# Side-chain changes in an antibody Fv modelled against the toxin RelE

The site addressed here on RelE, a bacterial addiction module toxin, posed a mixed chemical problem. Its strands and loops presented aliphatic and aromatic side chains among asparagines and basic residues, and a neighbouring helix added lysines and glutamines. A binder had to cover the nonpolar surface without burying polar groups unpaired.

Target sequence: MQVVYSQTSAKQLKKLPKNTQVKTLQIINKLKQNPLSGKPLQGGFKHLRSLRIWPYRIVYLFNSNNQTIFINVIQHRKDVYK

Starting Fv: VH: QVQLLESGAVLARPGTSVKISCKASGFTYTYSSNHWVKQRPGQGLEWIGGNDTEDGEVMYDPKFQGRVTITADTSTSTVFMELSSLRSEDTAVYYCARLVYNLEMYWGQGTLVTVSS VL: DIQMTQSPSSLSASVGDRVTITCKASQDIINVLSWYQQKPEKAPKSLIYYYNYLADGVPSRFSGSGSGTDYTLTISSLQPEDFATYYCLQLLKGPYTFGGGTKVEIK

Backbone model:
């Protein structure tokens, strides 16, 4: 099981508070053991899933054909407090 | 269905600027990024730059750095590309595209920009 | 920057032929690549996303494969409507880069 970070998600990970970085990496490591554990995204976004790390979430793509988790973004929830 | 509608063809003089719009419909404003692609007559596709809809971060190909500005108006679901200091080699079709986070891409119809002598 | 070398630049084939188009990246792109079809005077259209996923409405005769630096688009049985130019695009690292294109002619 391979994890690949988009250019965006790599920058976002580095900018997170240190304790959130550690937590995010631990959750990604757990995701490698169960890549389908994230919630499928609504609205017809094929193969996209998300995992919550409040107030952030990881949006990722799992391709079973190459056993790869592609981390698209690690983003602040924009609907939090809005 | 996702639809991207670009502004109409432009005839411009060298040294001026052009601003092209791209309006999205049937599209959520999340889980995607906007991109601009150039195609000269009879030539291949060339990426210009893009912006992420979530954080507004902008990235440009160094070839266009300093001449291109990508902006967005989220209230109208519209993105813009402004290209300045126009030259004859800027005559091309300019496509907007929306890259969904699953790596699928949706394309606008293209905007012809003609830079006359 | 990641360079994409697409080959051949053009080809001519008969209806029913198996056609292969290749893209080679200057460094490992870890399957983060898509394929597009462009017909004359039209915008590009998605064929394959994330190296081997078939886009909606694309016939099953189209397939994508590859890994590392070497990627292939295959048309298992060429049809008259497949006359077009095909492009790969790497989406791993900006600036994003297209292959030079492959023009497919049917004879």
């Amino acid at each position: 099981m391979q994890v690949v970070y988009s250019q965006t998600s790599a920058k976002q990970l580095k900018k997170l508070p240190k304790n959130t970085q550690v937590k995010t990496l631990q959750i990604i490591n757990k995701l490698k053991q169960n890549p389908l554990s994230g919630k499928p995204l609504q609205g017809g976004f094929k193969h996209l899933r998300s995992l919550r790390i409040w107030p952030y979430r990881i949006v990722y793509l799992f391709n079973s054909n190459n056993q790869t988790i592609f981390i698209n973004v690690i983003q602040h929830r924009k609907d939090v407090y809005k | 269905q996702v639809q991207l509608l670009e502004s109409g063809a432009v005839l411009a003089r060298p040294g001026t600027s052009v601003k092209i719009s791209c309006k999205a419909s049937g599209f959520t404003y999340t889980y995607s990024s906007n991109h601009w692609v150039k195609q000269r007559p009879g030539q291949g596709l060339e990426w210009i730059g893009g912006n992420d809809t979530e954080d507004g971060e902008v990235m440009y190909d160094p070839k266009f750095q300093g001449r291109v500005t990508i902006t967005a108006d989220t209230s109208t679901s519209t993105v813009f590309m402004e290209l300045s200091s126009l030259r004859s080699e800027d005559t091309a079709v300019y496509y907007c595209a929306r890259l969904v986070y699953n790596l699928e891409m949706y394309w606008g119809q293209g905007t012809l920009v003609t830079v006359s002598s | 920057d990641i360079q994409m070398t697409q080959s051949p630049s053009s080809l001519s084939a008969s209806v029913g032929d198996r056609v292969t188009i290749t893209c080679k990246a200057s460094q490992d792109i870890i399957n983060v690549l898509s394929w597009y079809q462009q017909k004359p005077e039209k915008a590009p259209k998605s064929l394959i996303y994330y190296y081997n996923y078939l886009a909606d409405g694309v016939p099953s005769r189209f397939s994508g494969s590859g890994s590392g630096t070497d990627y292939t688009l295959t048309i298992s049985s060429l049809q008259p409507e497949d006359f077009a130019t095909y492009y790969c695009l790497q989406l791993l690292k900006g600036p994003y880069t297209f292959g030079g294109g492959t023009k497919v002619e049917i004879k």

All structures and binding outcomes were computed, and none was measured in the laboratory. Binder residues carry the prefix H: (heavy chain) or L: (light chain), target residues carry none, and numbering is sequential along each chain. Each mutant was made from, and compared with, the best design so far, called the incumbent.

## H:Y29D and L:D56F

The predicted effect of H:Y29D with L:D56F was much weaker binding. H:Y29, in CDR-H1, had made no steady contact, whereas L:D56, in CDR-L2, had formed a salt bridge with K46 that phenylalanine could not replace. The mutant could not be placed reliably on the target, so the cause remained uncertain. The starting design stayed the incumbent.

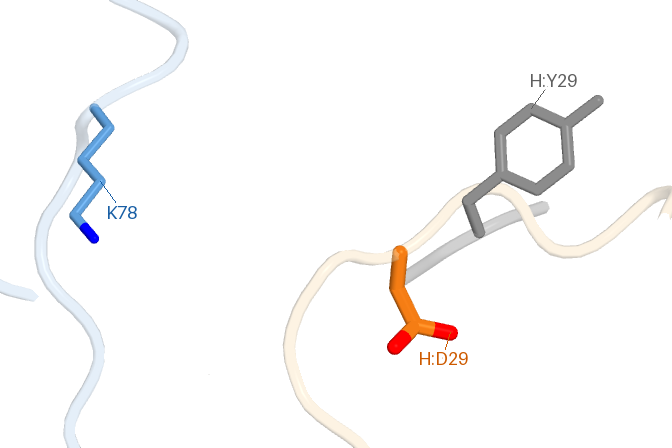
H:Y29D near K78, with the old side chain in gray, the new one in orange and the target in blue. The close-ups each come from a single predicted structure, whose polar contacts are dashed; the description keeps to bonds found in a majority of the models.

## H:Y31L

The predicted grip of the H:Y31L mutant tightened. The CDR-H1 tyrosine had lain against L41, F45, R57 and V59 and hydrogen-bonded to R57. Leucine touched only F45 and V59. The shorter contact list did not explain the gain, although a compact nonpolar group may have fitted this patch more easily. This mutant became the incumbent.

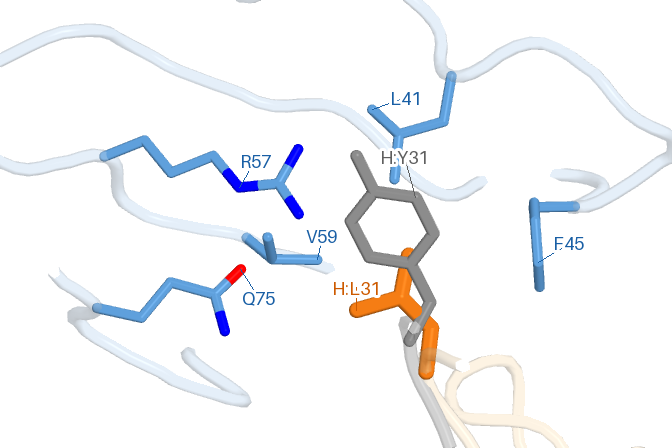
H:Y31L with L41, F45, R57 and V59.

## L:Y53L

The L:Y53L change severely compromised predicted affinity. Leucine at this CDR-L2 position still rested against H47 and N63, but the tyrosine's hydrogen bond to the F62 backbone was gone. Nonpolar contact alone apparently could not substitute for a ring whose hydroxyl reached the target's main chain. Tyrosine was retained.

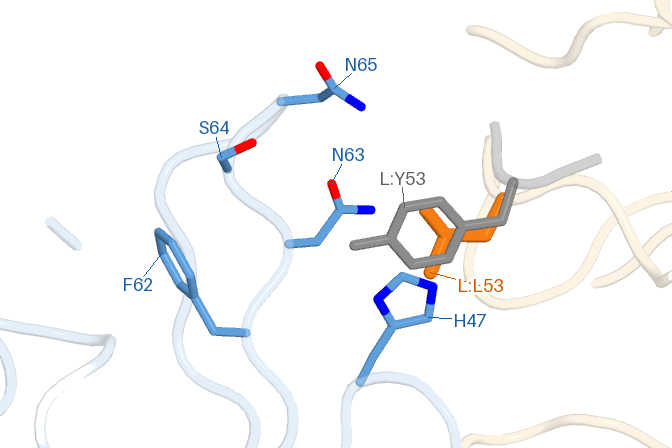
L:Y53L with H47, F62 and N63.

## H:L31Y and H:E104I

Binding was predicted to strengthen with H:L31Y and H:E104I together. In CDR-H3, H:I104 gave up the glutamate's salt bridge with K46 and settled against F45. The pose shifted, and the restored H:Y31 met T8 and V73 instead of returning to F45 and V59. H:Y101 reached L41, while H:D55 and H:E57 paired with K15. The H:E54 hydrogen bond to Q75, the H:N102 hydrogen bond to the K46 backbone and the packing of H:Y101 on N72 were lost.

Isoleucine plausibly suited the aromatic face of F45, but the gain could not be assigned to either change alone. Both were carried forward.

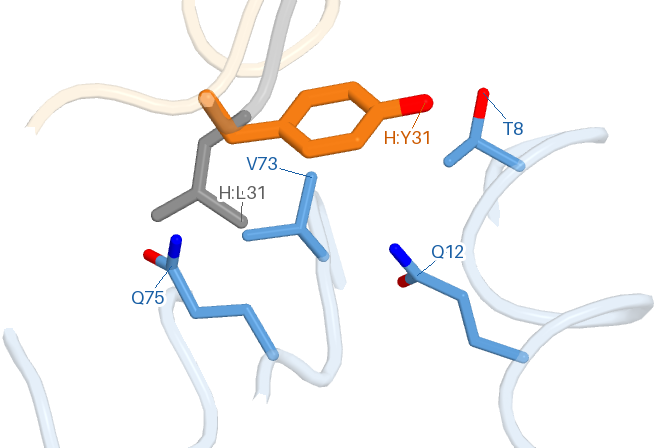
H:L31Y with T8, Q12, V73 and Q75, the old binder laid onto the new pose.

## H:L103Y and L:V32D

The modelled grip of the H:L103Y, L:V32D mutant loosened. H:L103 in CDR-H3 had bridged L48 and L61, whereas tyrosine kept L48, left L61 and hydrogen-bonded to the K46 backbone. In CDR-L1, aspartate took the valine's place against F70, putting a charge on a nonpolar ring. Either change could have spoiled hydrophobic packing, and neither was kept.

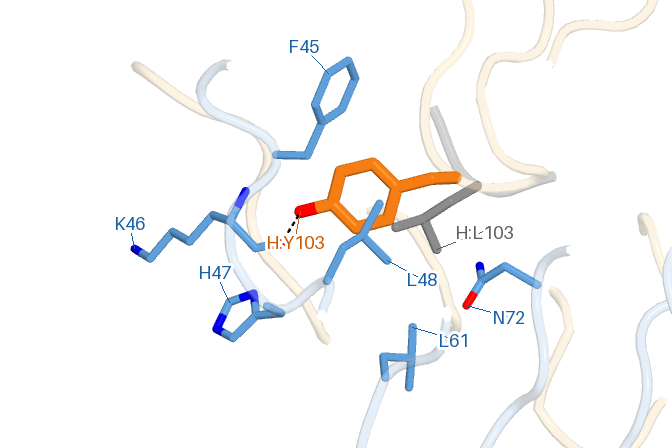
H:L103Y with K46, L48 and L61.

## H:Y101W and L:Y51S

Combining H:Y101W with L:Y51S reduced predicted affinity. H:Y101 in CDR-H3 had nestled among L41, F45, L48, V59 and V73, with a hydrogen bond to R57 and a backbone hydrogen bond to N72. Tryptophan preserved the packing and the backbone bond and reached Q75, but lacked the bond to R57. In CDR-L2, L:S51 lost the tyrosine's contact with N66, and L:Y50 no longer hydrogen-bonded to that residue. Losses in either chain may have mattered, and the incumbent stood.

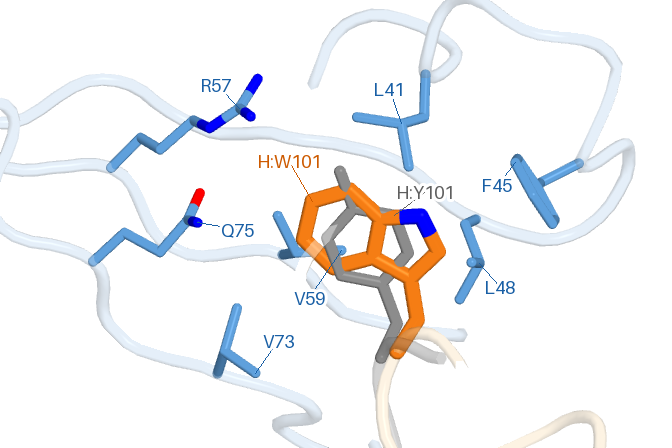
H:Y101W with L41, F45, L48, R57, V59 and V73.

## H:N102H and L:I30V

The expected effect of H:N102H with L:I30V was stronger binding. In CDR-H3, histidine kept the asparagine's contact with S6 and hydrogen bond to T8, gave up a bond to the N72 backbone and added packing against T8. In CDR-L1, valine touched V4 as isoleucine had. A ring able both to pack and to hydrogen-bond may have suited these small hydroxyl-bearing residues, although the changes were not separated. The mutant became the incumbent.

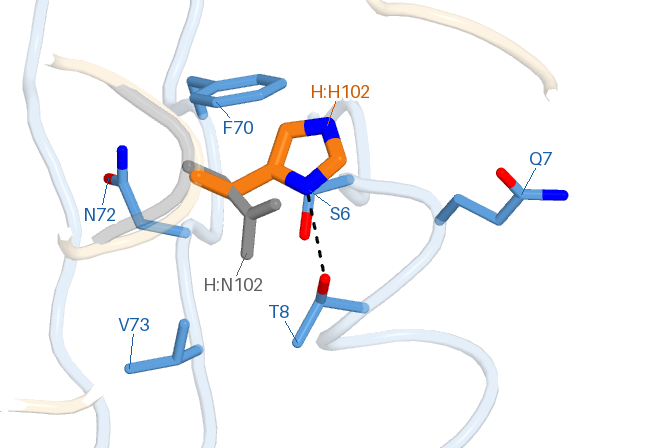
H:N102H with S6, T8 and N72.

## H:Y106W and L:L92D

With H:Y106W and L:L92D, the predicted grip neither tightened nor loosened. H:Y106 in CDR-H3 had only grazed F45, and tryptophan found no steady partner. L:L92 in CDR-L3 and its replacement both merely brushed Q7. These positions seemed too peripheral for added bulk or charge to matter, and the changes were dropped.

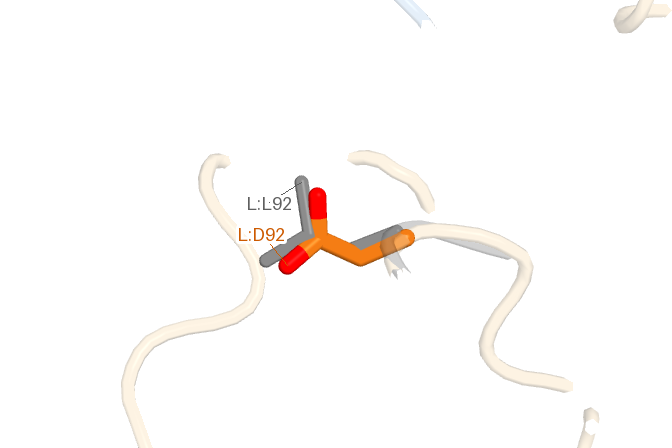
L:L92D, with no target residue close enough to be drawn.

## H:D55G

The H:D55G change spared predicted affinity. It removed salt bridges from CDR-H2 to K11 and K15, and H:E57 also let go of K11. Meanwhile H:Y29 reached V80, and H:Y31 traded T8 for packing on Q75 and a hydrogen bond to Q12. These contacts may have compensated, or the salt bridges may have contributed little, as is common for solvent-exposed ion pairs. The incumbent kept its aspartate.

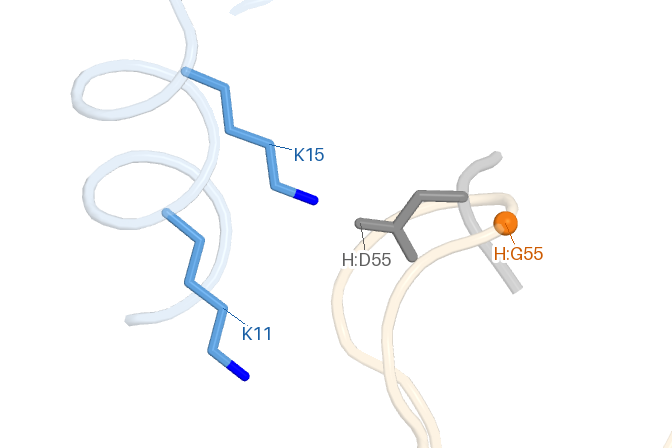
H:D55G with K11 and K15.

## L:Y49R and L:K93L

L:Y49R with L:K93L was predicted to leave binding about the same. The framework residue L:Y49 had skimmed K46 and H47, and arginine made no steady contact. In CDR-L3, L:L93 remained as marginal to Q7 as the lysine had been. Elsewhere H:E54 gained a salt bridge with K78, and H:H102 stopped packing on T8. Neither changed position appeared to bear much load, and the incumbent was retained.

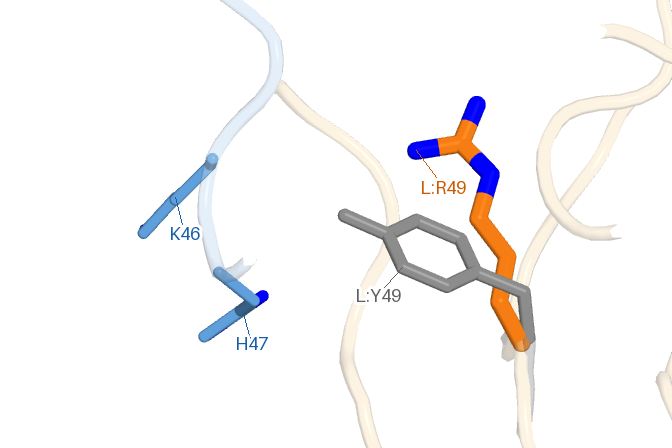
L:Y49R with K46 and H47.

## L:L92N and L:K93S

The computed grip of the L:L92N, L:K93S mutant was essentially unchanged. Both CDR-L3 positions made only glancing contact with Q7, before and after. Small polar side chains thus formed no new hydrogen bond there, consistent with a tolerant edge of the interface. Neither change was adopted.

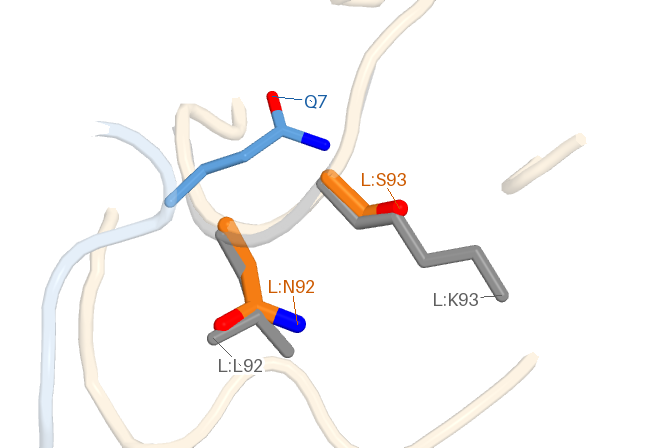
L:L92N and L:K93S with Q7.

## H:Y101S and L:Y96R

The pairing of H:Y101S and L:Y96R sharply lowered predicted affinity. Serine kept the backbone hydrogen bond to N72 but lost the bond to R57 and all packing on L41, F45, L48, V59 and V73. H:T30 also left F45, while H:H102 gained F70. In CDR-L3, L:R96 hydrogen-bonded to Q7 as the tyrosine had. The vacated hydrophobic pocket was the likelier cause, though an added positive charge facing a basic target may have contributed. The mutant was discarded.

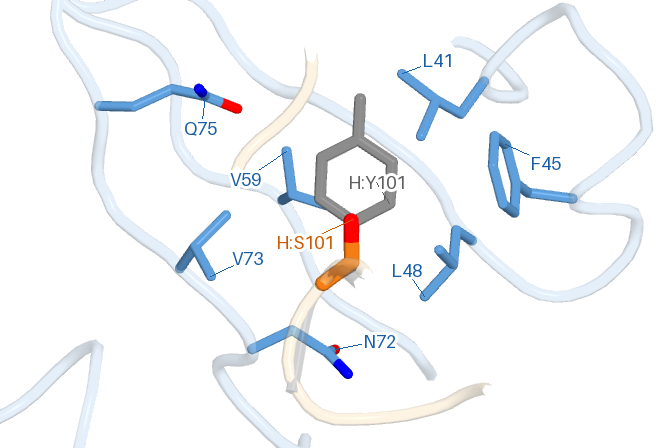
H:Y101S with L41, F45, L48, V59, N72 and V73.

## H:D52Q and L:Y49Q

The predicted effect of H:D52Q with L:Y49Q was weaker binding. In CDR-H2, glutamine lost the aspartate's salt bridge with K11 and only brushed T8. L:Q49 had no steady partner. The hydrogen bonds from L:N31 and L:Y50 to N66 also disappeared, as did the packing of H:H102 on T8. Because L:Y49 had already been replaced without evident cost, suspicion fell on H:D52Q, though it was not tested alone. The incumbent stood.

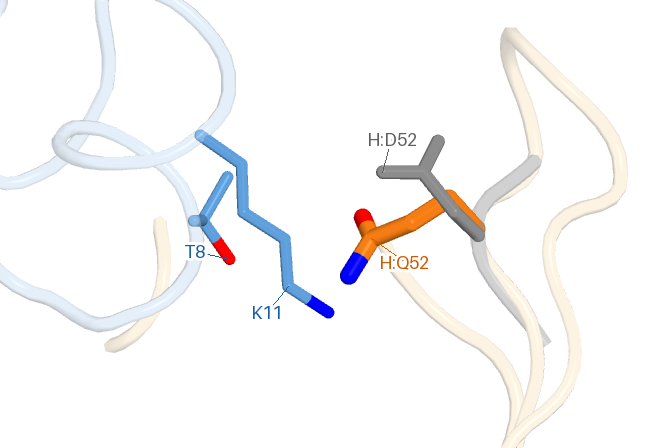
H:D52Q with T8 and K11.

## H:T30I and H:E57I

The H:T30I, H:E57I mutant was predicted to hold the target about as firmly as the incumbent. In CDR-H1, isoleucine lay against F45 as threonine had. In CDR-H2, H:I57 lost the salt bridge with K11 and only grazed K15. That bridge may have been redundant, since H:D52 and H:D55 were still available to the lysine. The changes were not kept.

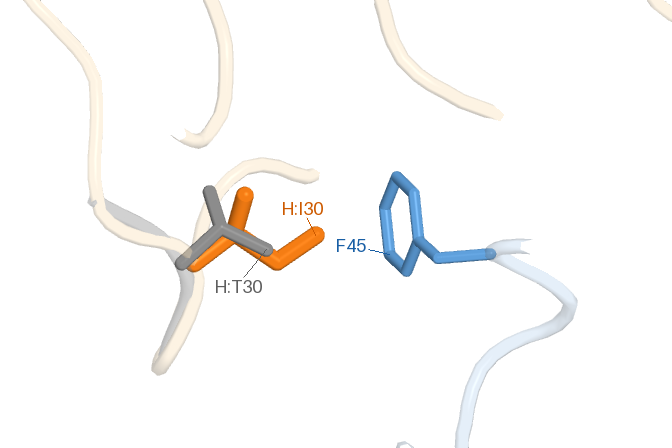
H:T30I with F45.

## L:Y50N and L:Y96N

Together, L:Y50N and L:Y96N compromised predicted affinity. In CDR-L2, L:N50 still touched L61 and F70 but lost the tyrosine's packing on N63 and hydrogen bond to N66. L:N31 and L:Y51 also released N66, and H:L103 left L61. L:N96 preserved the hydrogen bond to Q7. New contacts from H:H102 to Q7 and F70, and from the L:L91 backbone to Q7, evidently did not compensate. Disruption around N66 was a plausible cause, and both tyrosines were retained.

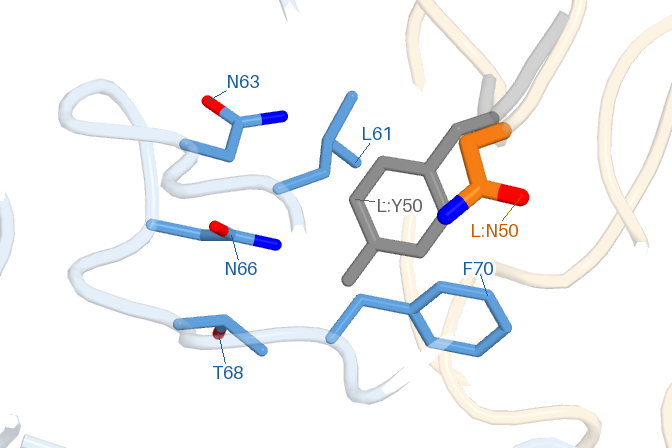
L:Y50N with L61, N63, N66 and F70.

## H:T30Y and L:Y49E

Binding was expected to be neither stronger nor weaker after H:T30Y and L:Y49E. H:Y30 packed on F45, as threonine and isoleucine had. L:E49 formed no steady contact, despite the nearby K46. H:Y31 gained contacts with Q12 and Q75, and H:H102 lost its packing on T8. Both changed positions again appeared permissive, and the incumbent was unchanged.

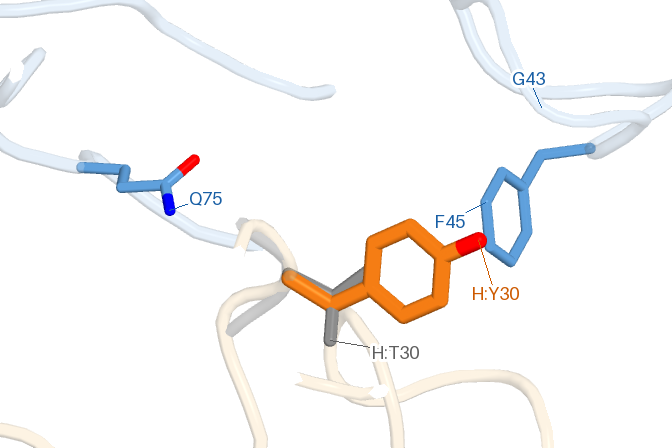
H:T30Y with G43, F45 and Q75.

## H:Y101N and L:N31L

The predicted grip of the H:Y101N, L:N31L mutant slackened. H:N101 kept only the contact with L48 and the backbone bond to N72, presumably leaving the pocket underfilled. In CDR-L1, L:L31 packed on N66 instead of hydrogen-bonding to it. L:Y50 lost its own bond to N66, while L:Y51 exchanged packing there for a hydrogen bond. The effects of the changes could not be separated, and neither was adopted.

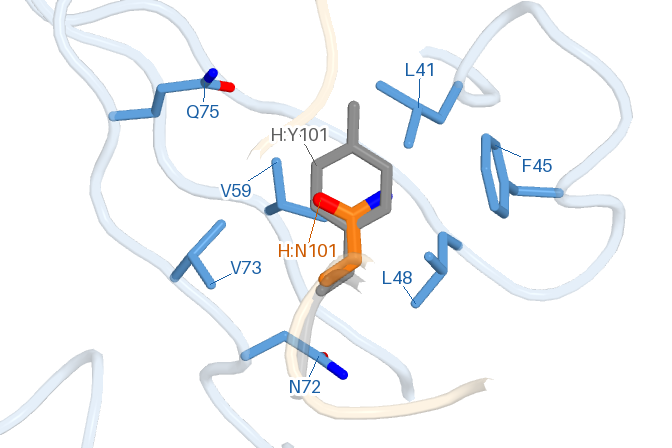
H:Y101N with L41, F45, L48, V59, N72 and V73.

## H:Y31S

H:Y31S had little effect on predicted affinity. Serine touched V73 and Q75 where tyrosine had touched T8 and V73, and H:T30 lost contact with F45. The ring therefore seemed dispensable in this pose, which suggested that its earlier restoration had mattered less than the accompanying H:E104I. The incumbent was retained.

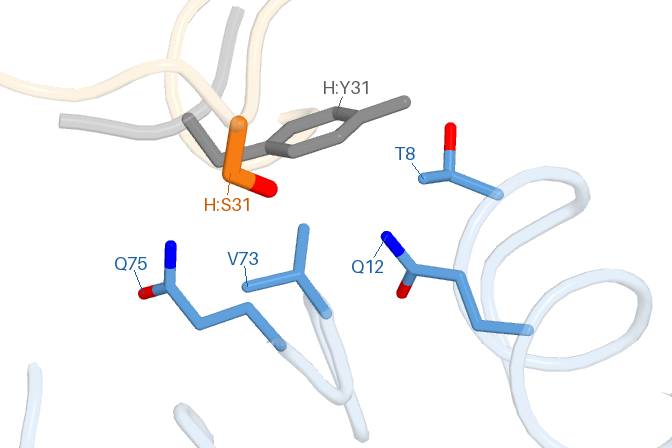
H:Y31S with T8, V73 and Q75.

## The resulting design

The best design overall was the H:N102H, L:I30V mutant, which also carried H:E104I and had tyrosine restored at H:31. It was predicted to bind far better than the starting Fv, and its interface was modelled with confidence.

Final Fv: VH: QVQLLESGAVLARPGTSVKISCKASGFTYTYSSNHWVKQRPGQGLEWIGGNDTEDGEVMYDPKFQGRVTITADTSTSTVFMELSSLRSEDTAVYYCARLVYHLIMYWGQGTLVTVSS VL: DIQMTQSPSSLSASVGDRVTITCKASQDIVNVLSWYQQKPEKAPKSLIYYYNYLADGVPSRFSGSGSGTDYTLTISSLQPEDFATYYCLQLLKGPYTFGGGTKVEIK

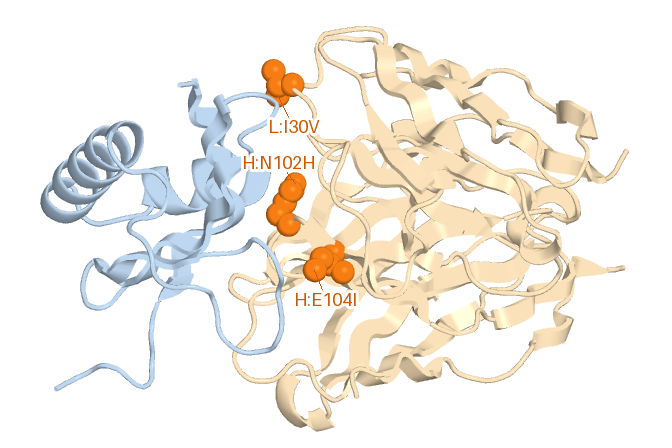
The whole final complex, with the target in pale blue, the binder in pale orange and the side chains that differ from the start as orange spheres.

## What the predictions favored at this site

The predictions favored a largely hydrophobic CDR-H3. H:Y101 filled the pocket of L41, F45, L48, V59 and V73 while hydrogen-bonding to R57, and every mutant that replaced it fared worse, although each carried a second change. Aliphatic side chains at H:103 and H:104 covered L48, L61 and F45. Histidine at H:102, introduced together with L:V30, addressed S6 and T8.

In the light chain, the models favored tyrosines that both packed and hydrogen-bonded. The clearest case was L:Y53 at the F62 backbone, followed by L:Y50, which joined L:N31 and L:Y51 around N66. L:V32 offered F70 a nonpolar partner. Among the acids facing K11 and K15, H:D52 appeared most worth keeping, whereas H:D55 and H:E57 could each be spared. H:30, H:106, L:49, L:92, L:93 and, in the final pose, H:31 tolerated substitution without predicted gain.

The results argued against small polar residues at H:101, against removing the hydrogen-bonding rings at L:50 and L:53 and, more tentatively, against tyrosine at H:103 or a charge against F70.